# Ranking nanobody variants against a DUF1842 protein

The target is a DUF1842 domain-containing protein from Desulfovibrionaceae.

Target sequence: MPKLIYALMCADLIIDKESSSTSFIRTIEHAVVPELPSVLPPVYFASLWDLEGNEEAPFTVSLNLTDPSGQTTLLGIQEVAPATTVLHKMNFQLPGLKVEAEGKHLVSVAIKNGDNWETMAELPIFVFKSEGTA

Starting nanobody, numbered sequentially along the chain: QVQLQESGGGLVQPGGSLRLSCAASGFTFGKHMFNWVRQAPEKGLEWVSAITAKGGTTYYKDSVKGRFTVSRDNAKNTLYLQMNSLKPEDAAQYYCAKYLEDGIVYSLYRGQGTQVTVSS

Predicted structure:
Amino acid sequence: MPKLIYALMCADLIIDKESSSTSFIRTIEHAVVPELPSVLPPVYFASLWDLEGNEEAPFTVSLNLTDPSGQTTLLGIQEVAPATTVLHKMNFQLPGLKVEAEGKHLVSVAIKNGDNWETMAELPIFVFKSEGTA
Amino acid sequence: QVQLQESGGGLVQPGGSLRLSCAASGFTFGKHMFNWVRQAPEKGLEWVSAITAKGGTTYYKDSVKGRFTVSRDNAKNTLYLQMNSLKPEDAAQYYCAKYLEDGIVYSLYRGQGTQVTVSS
Repeated sequence: MPKLIYALMCADLIIDKESSSTSFIRTIEHAVVPELPSVLPPVYFASLWDLEGNEEAPFTVSLNLTDPSGQTTLLGIQEVAPATTVLHKMNFQLPGLKVEAEGKHLVSVAIKNGDNWETMAELPIFVFKSEGTA
Repeated sequence: QVQLQESGGGLVQPGGSLRLSCAASGFTFGKHMFNWVRQAPEKGLEWVSAITAKGGTTYYKDSVKGRFTVSRDNAKNTLYLQMNSLKPEDAAQYYCAKYLEDGIVYSLYRGQGTQVTVSS
């Protein structure tokens, strides 16, 4: 089973060509919107995985959004077939999250284990509505 | 050069059916998982369905389960979405999409889409 090392959300990222190191630009923990419902700007979901010696075994990842009422929406599913490294970067560019209420939203990542999903991380985004200043 | 071309959209009455197609070129189609996503006016992009590279596993949004069927023909480099029992809430621009693996970043690449309109 792959082991999640980190997960975060950010506005942008840079991957250095020579070192392959990642720089995360503006981590995201909250959003302020002028009205609801709203669509947030695009964001990155960045993650690093340790394959623990199973480098050729594929695995499947899902991303989900849970709203403040607890309702969950699937954001995407991707098969990963890592070939050559012990640690694997998996960075998703998300096209913009629809938020319908103020409060705590969770972006979660899970891996498929047999017929089930195992949640590996839940990252909050707190949504606030601005007061509508002119 | 990677290209995705959706087709098969149109105007249909509630309860009707449409079959969407996505023709792919410029890459090895059979090695990639594909998604169907949709966007209605003033709404964000909504995930609908996915199919594994070999077609052995399919995934569906709960509101379309039992009505929509995703399939692929790897010999023809074509992805399909059969949509039955269409509802007004299914009206949207539909895109076939794949994550591009540009180095270490997965970004969603999609075609221009095909419009599905369900009359009220």

All structures and outcomes here are computed predictions and may differ from what a binding experiment would show.

## 1. Y106V

Under Y106V, predicted affinity for the target goes down. In the starting design, Y106 in the binder's CDR3 lies against target Q78, M90 and F92, while its backbone pairs with that of target N91 and Q93. The valine candidate cannot be placed reliably on the target, so its contacts are unknown. Valine is plausibly too short to cover the strand surface that the ring spans. The starting design remains the parent, on which the next swap is made.

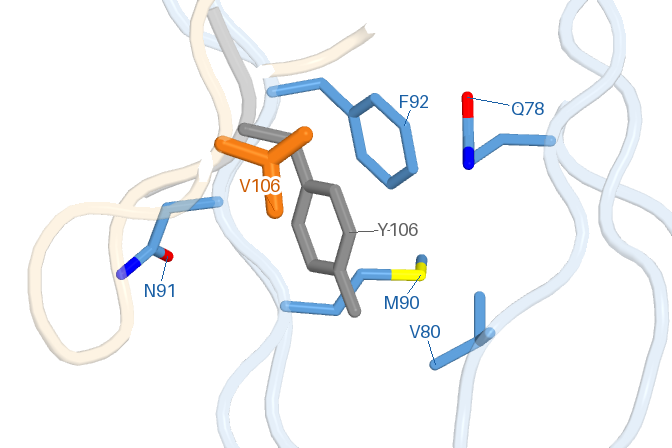
Y106V near target Q78, M90, N91 and F92, with the old side chain gray, the new one orange and target residues blue. These views use one predicted model apiece and draw its polar contacts as dashes; a bond that most other predictions lack is treated as absent in the text.

## 2. A53S

With A53S, interaction with the target is expected to be favoured. The alanine in CDR2 only grazes target E79, whereas serine hydrogen-bonds to it through both backbone and side chain. Elsewhere, binder N35 gains a hydrogen bond to the backbone of target I77, and binder A50 settles against the same residue. The benefit may come from closer seating of this region as much as from the new hydroxyl. This candidate becomes the parent.

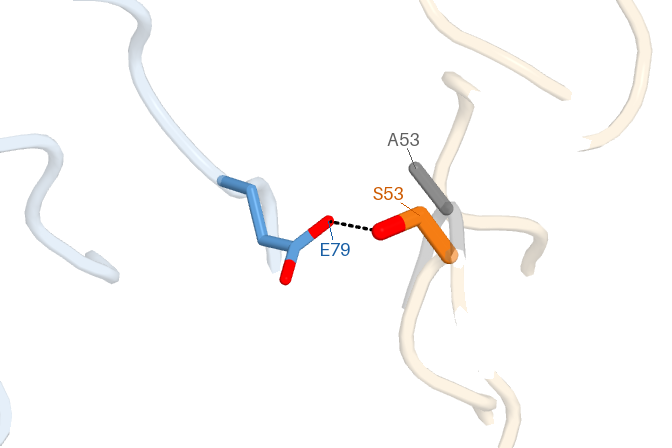
A53S beside target E79.

## 3. A50G and Y106D

Against the parent, A50G with Y106D is predicted to make a far poorer binder. Before the swaps, A50 in CDR2 touches target I77, and binder Y106 rests on target M90 and F92 while pairing with the neighbouring backbone. Afterwards, no dependable binding geometry emerges. Glycine removes a methyl group and aspartate brings charge to a hydrophobic patch, so either could be responsible. Neither is kept.

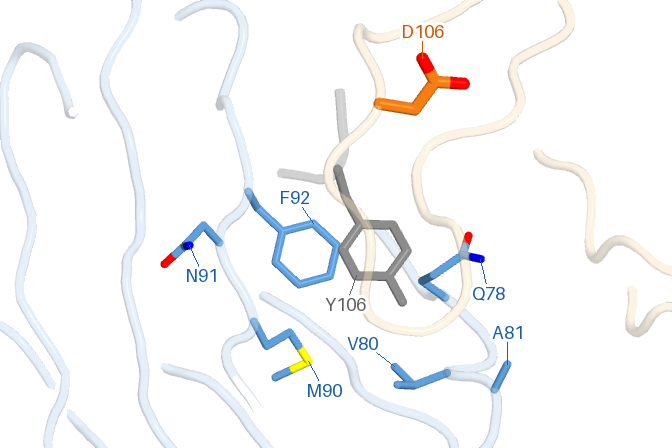
Y106D laid onto the parent's pose, near target Q78, V80, M90 and F92.

## 4. I104G

I104G is predicted to strengthen binding by a large margin. The isoleucine in CDR3 leans on target I15 and K89, and its backbone hydrogen-bonds to target N91. Glycine gives up the packing, keeps that bond and adds direct backbone pairing with N91. Binder Y106 also gains a hydrogen bond to target H88, although binder N35 and A50 lose hold of target I77, and binder V105 eases away from target Y44.

A likely explanation is that glycine, small and flexible, lets the loop lie closer along the target strand, which outweighs the lost packing. The new parent carries A53S and I104G.

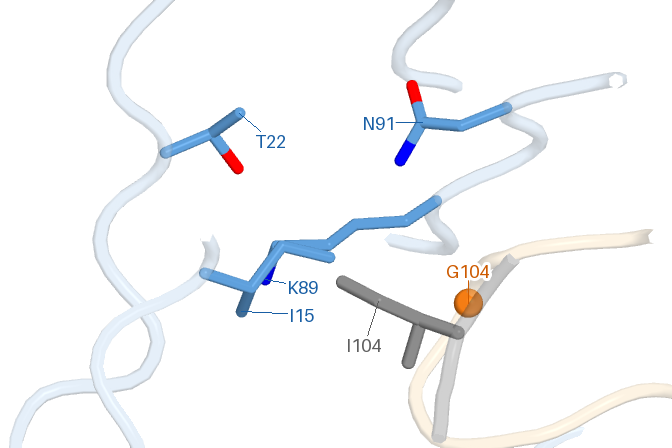
I104G with target I15, T22, K89 and N91.

## 5. Y59E

The binder bearing Y59E is modelled to engage the target far less tightly than the parent does. Y59 in CDR2 sits against target I77 and W117 and hydrogen-bonds to target K112. Glutamate still touches I77 and W117, forms a salt bridge with K112 and hydrogen-bonds to W117, while binder framework residue L45 loses contact with target P95.

These contacts do not readily explain so large a drop. Perhaps the salt bridge cannot repay the loss of a broad ring and the cost of stripping water from a carboxylate. The parent stays.

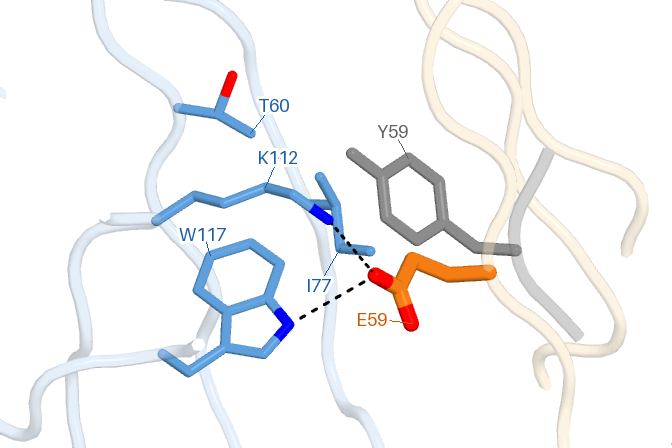
Y59E among target T60, I77, K112 and W117.

## 6. Y106F

For Y106F, the computed consequence for complex formation is a loss. Phenylalanine preserves the packing against target Q78 and F92 and the backbone pairing with target N91 and Q93. It lacks the hydroxyl that bonds to target H88, and contact with target M90 also goes. Binder V105 regains target Y44, but binder G104 no longer pairs with the N91 backbone. The hydroxyl may help hold CDR3 in register, and tyrosine is retained.

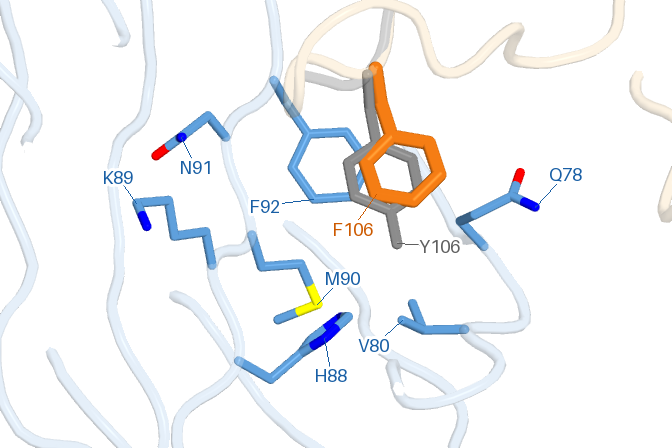
Y106F with target Q78, H88, M90, N91 and F92.

## 7. G103I

Under G103I, modelled affinity falls. This CDR3 glycine only brushes target I15 and K89, while isoleucine reaches target K17. Binder N35 and A50 also recover their contacts with target I77. The added contacts leave the decline unexplained, though a branched side chain might restrict the loop's shape. The swap is dropped.

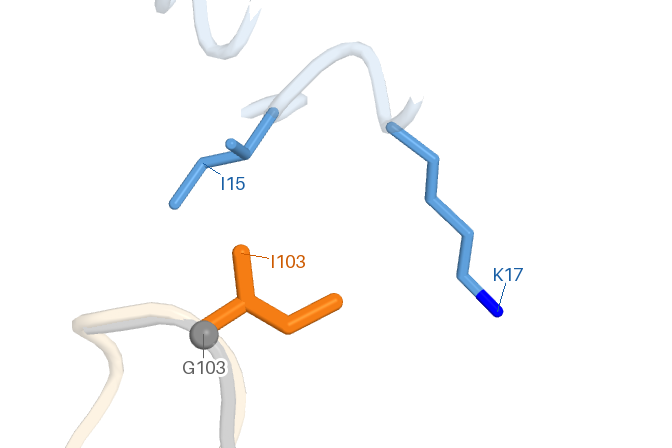
G103I near target I15 and K17.

## 8. F34M and T52S

With F34M and T52S together, interaction with the target is predicted to be favoured. Position 34 in CDR1 makes no lasting target contact as either residue. In CDR2, T52 presses on target E79, whereas the smaller serine hardly meets it. No new contact accounts for the gain. Altered packing within the nanobody or less crowding beside E79 could contribute, but neither swap can be credited alone. Both join A53S and I104G in the parent.

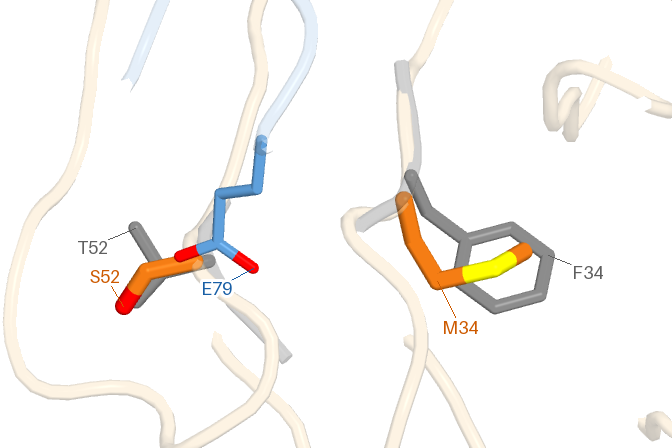
T52S and F34M, shown with target E79.

## 9. S53G

Against the parent, S53G is predicted to leave binding about the same. Glycine loses the side-chain hydrogen bond to target E79 but keeps the one made by its backbone, and binder Y59 adds packing against target K112. This suggests that the serine hydroxyl is dispensable and the backbone bond matters more. With no clear advantage to glycine, the parent keeps S53.

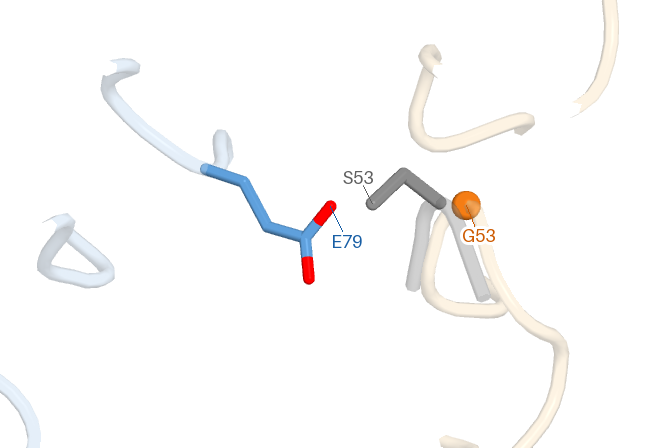
S53G beside target E79.

## 10. S53N and Y99F

S53N with Y99F is expected to impair binding severely. Asparagine at binder position 53 loses the hydrogen bonding to target E79 and only skims it. At position 99 in CDR3, phenylalanine lies against target Q78 and F92 as tyrosine does. Binder V105 gains packing on target Y44, while binder Y106 loses its bond to target H88. Losing the hold on E79 is a plausible cause, but Y99F may share the blame. Both swaps are set aside.

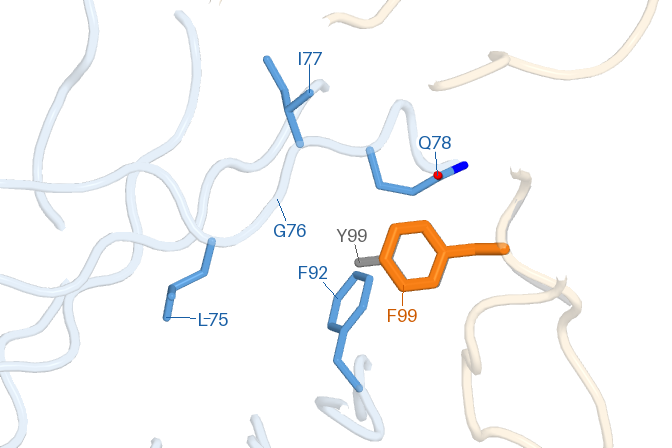
Y99F near target I77, Q78 and F92.

## 11. S53Y and V105Y

The binder bearing S53Y and V105Y is predicted to engage the target less tightly than the parent does. Binder Y53 retains only the backbone hydrogen bond to target E79. In CDR3, V105 sits at the edge of contact with target L13, I15, Y44 and N91, and tyrosine there packs against target L13, Y44, N91 and Q93.

Meanwhile, binder G104 loses its backbone pairing with target N91, and binder Y106 loses target H88 and M90. The larger side chain may gain surface by displacing its neighbours, though its effect cannot be separated from that of S53Y. The parent is unchanged.

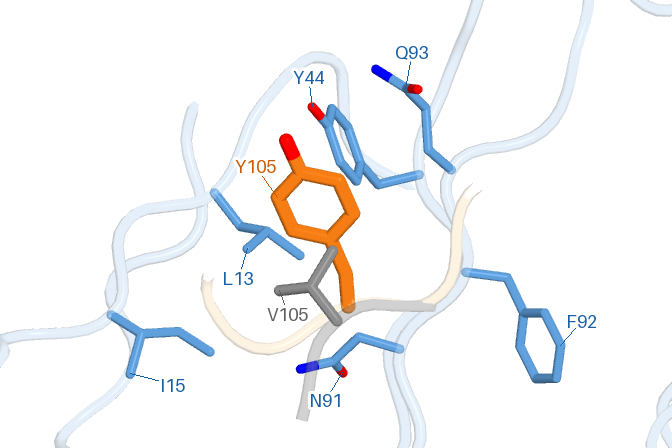
V105Y among target L13, I15, Y44, N91 and Q93.

## 12. S52K and G104F

For S52K with G104F, the predicted consequence for complex formation is a large loss. In the parent, S52 lightly touches target E79 and G104 pairs with the backbone of target N91. The candidate's placement is too uncertain to assign contacts, so a salt bridge from lysine to E79 cannot be assumed. Bulk at binder position 104 may obstruct the strand pairing, consistent with glycine outranking isoleucine, but the lysine could also interfere. Neither swap goes forward.

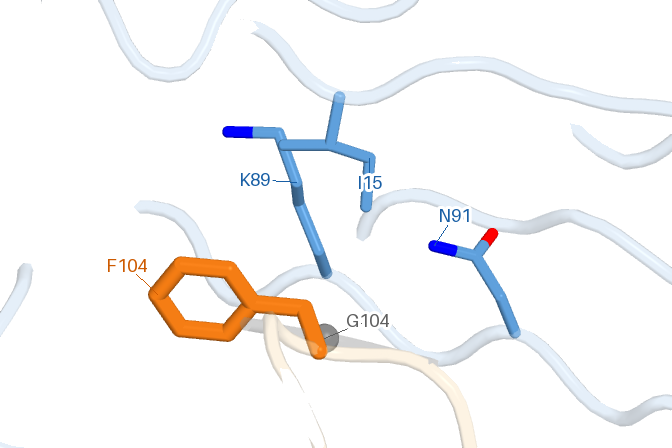
G104F near target I15, K89 and N91.

## 13. Y59L

Under Y59L, computed affinity drops sharply. Leucine keeps tyrosine's contact with target I77 but loses the packing on target W117 and the hydrogen bond to target K112. In CDR3, V105 gains target Y44, while G104 loses its backbone pairing with target N91 and Y106 its bond to target H88. Taken with Y59E, this suggests that neither hydrophobicity nor charge alone replaces a ring with a polar tip. Y59 stays.

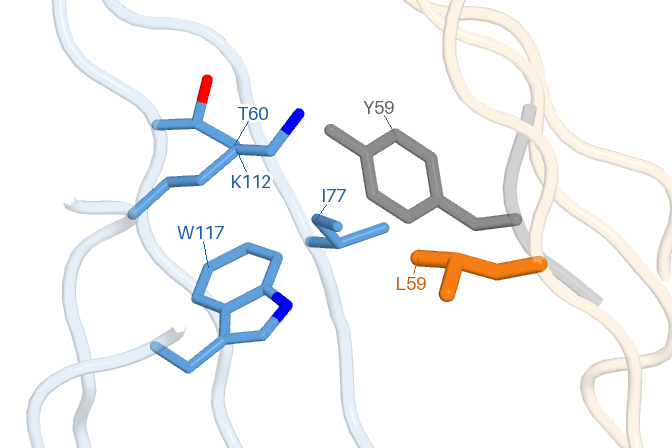
Y59L with target T60, I77, K112 and W117.

## 14. M33K

With M33K, interaction with the target is expected to be strongly disfavoured. M33 in CDR1 lies along target strand residues I77, Q78 and E79, and the lysine candidate yields no trustworthy arrangement of the complex. Despite the nearby glutamate, this spot seems to suit an uncharged chain, perhaps because lysine's charge would be partly buried. The parent keeps methionine.

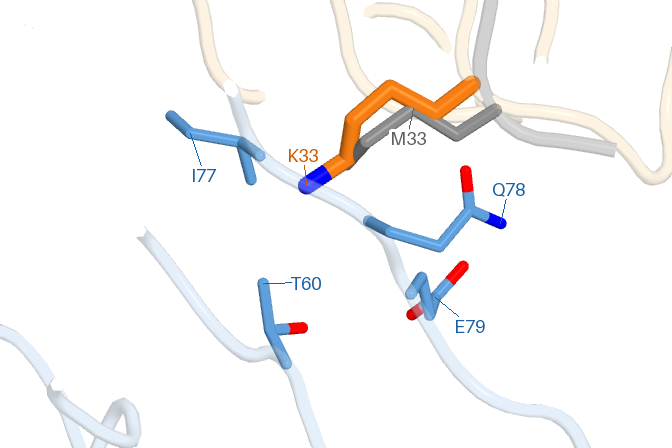
M33K near target T60, I77, Q78 and E79.

## 15. Y59P and Y106F

Against the parent, Y59P with Y106F is predicted to give a much poorer binder. Proline scarcely reaches target I77 and gives up target W117 and K112. Binder F106 keeps the tyrosine's packing and backbone pairing but lacks its bond to target H88.

Binder T57 picks up a hydrogen bond to target K112, and binder V105 meets target Y44 and N91. However, binder W47 and S107 lose target I77 and Q93 respectively, and binder G104 loses its backbone pairing. Y106F is already unfavourable alone in an earlier parent, and proline probably adds to the cost. Neither is adopted.

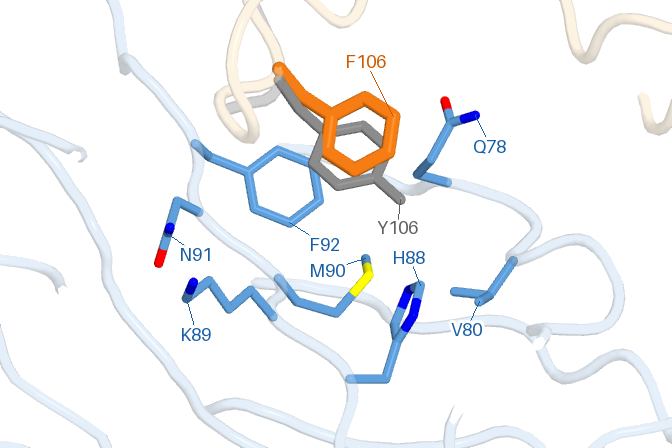
Y106F among target Q78, H88, M90, N91 and F92.

## The resulting design

The best design overall is candidate 8, carrying F34M, T52S, A53S and I104G. It is predicted to bind far better than the start, and its interface is modelled with confidence.

Final sequence: QVQLQESGGGLVQPGGSLRLSCAASGFTFGKHMMNWVRQAPEKGLEWVSAISSKGGTTYYKDSVKGRFTVSRDNAKNTLYLQMNSLKPEDAAQYYCAKYLEDGGVYSLYRGQGTQVTVSS

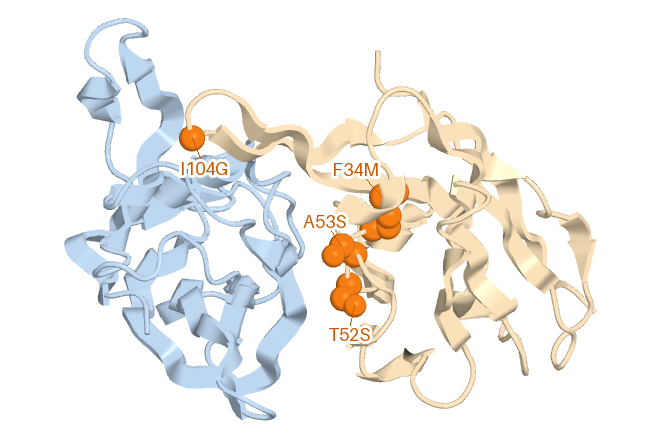
The whole final complex, with the target pale blue, the binder pale orange and side chains that differ from the start as orange spheres.

## What this target wants from a binder

The predictions favour a CDR3 that pairs its backbone with the target strand at N91 and Q93. Glycine is preferred at binder positions 103 and 104, and tyrosine at 106, where it covers target Q78, M90 and F92 and bonds to H88. Binder Y99 shares that surface, though its hydroxyl is never tested alone.

Around target I77 to E79, they favour methionine at binder position 33 and serine or glycine at 53, with the backbone bonded to E79. Binder position 59 does best as tyrosine, spanning target I77, W117 and K112. Binder M34 and S52 are supported only as a pair.

The predictions argue against lysine at binder position 33, replacing the tyrosines at 59 and 106, and bulk at 103 or 104. Extra side-chain contacts appear to be a poor trade when the CDR3 backbone pairing is lost along the way.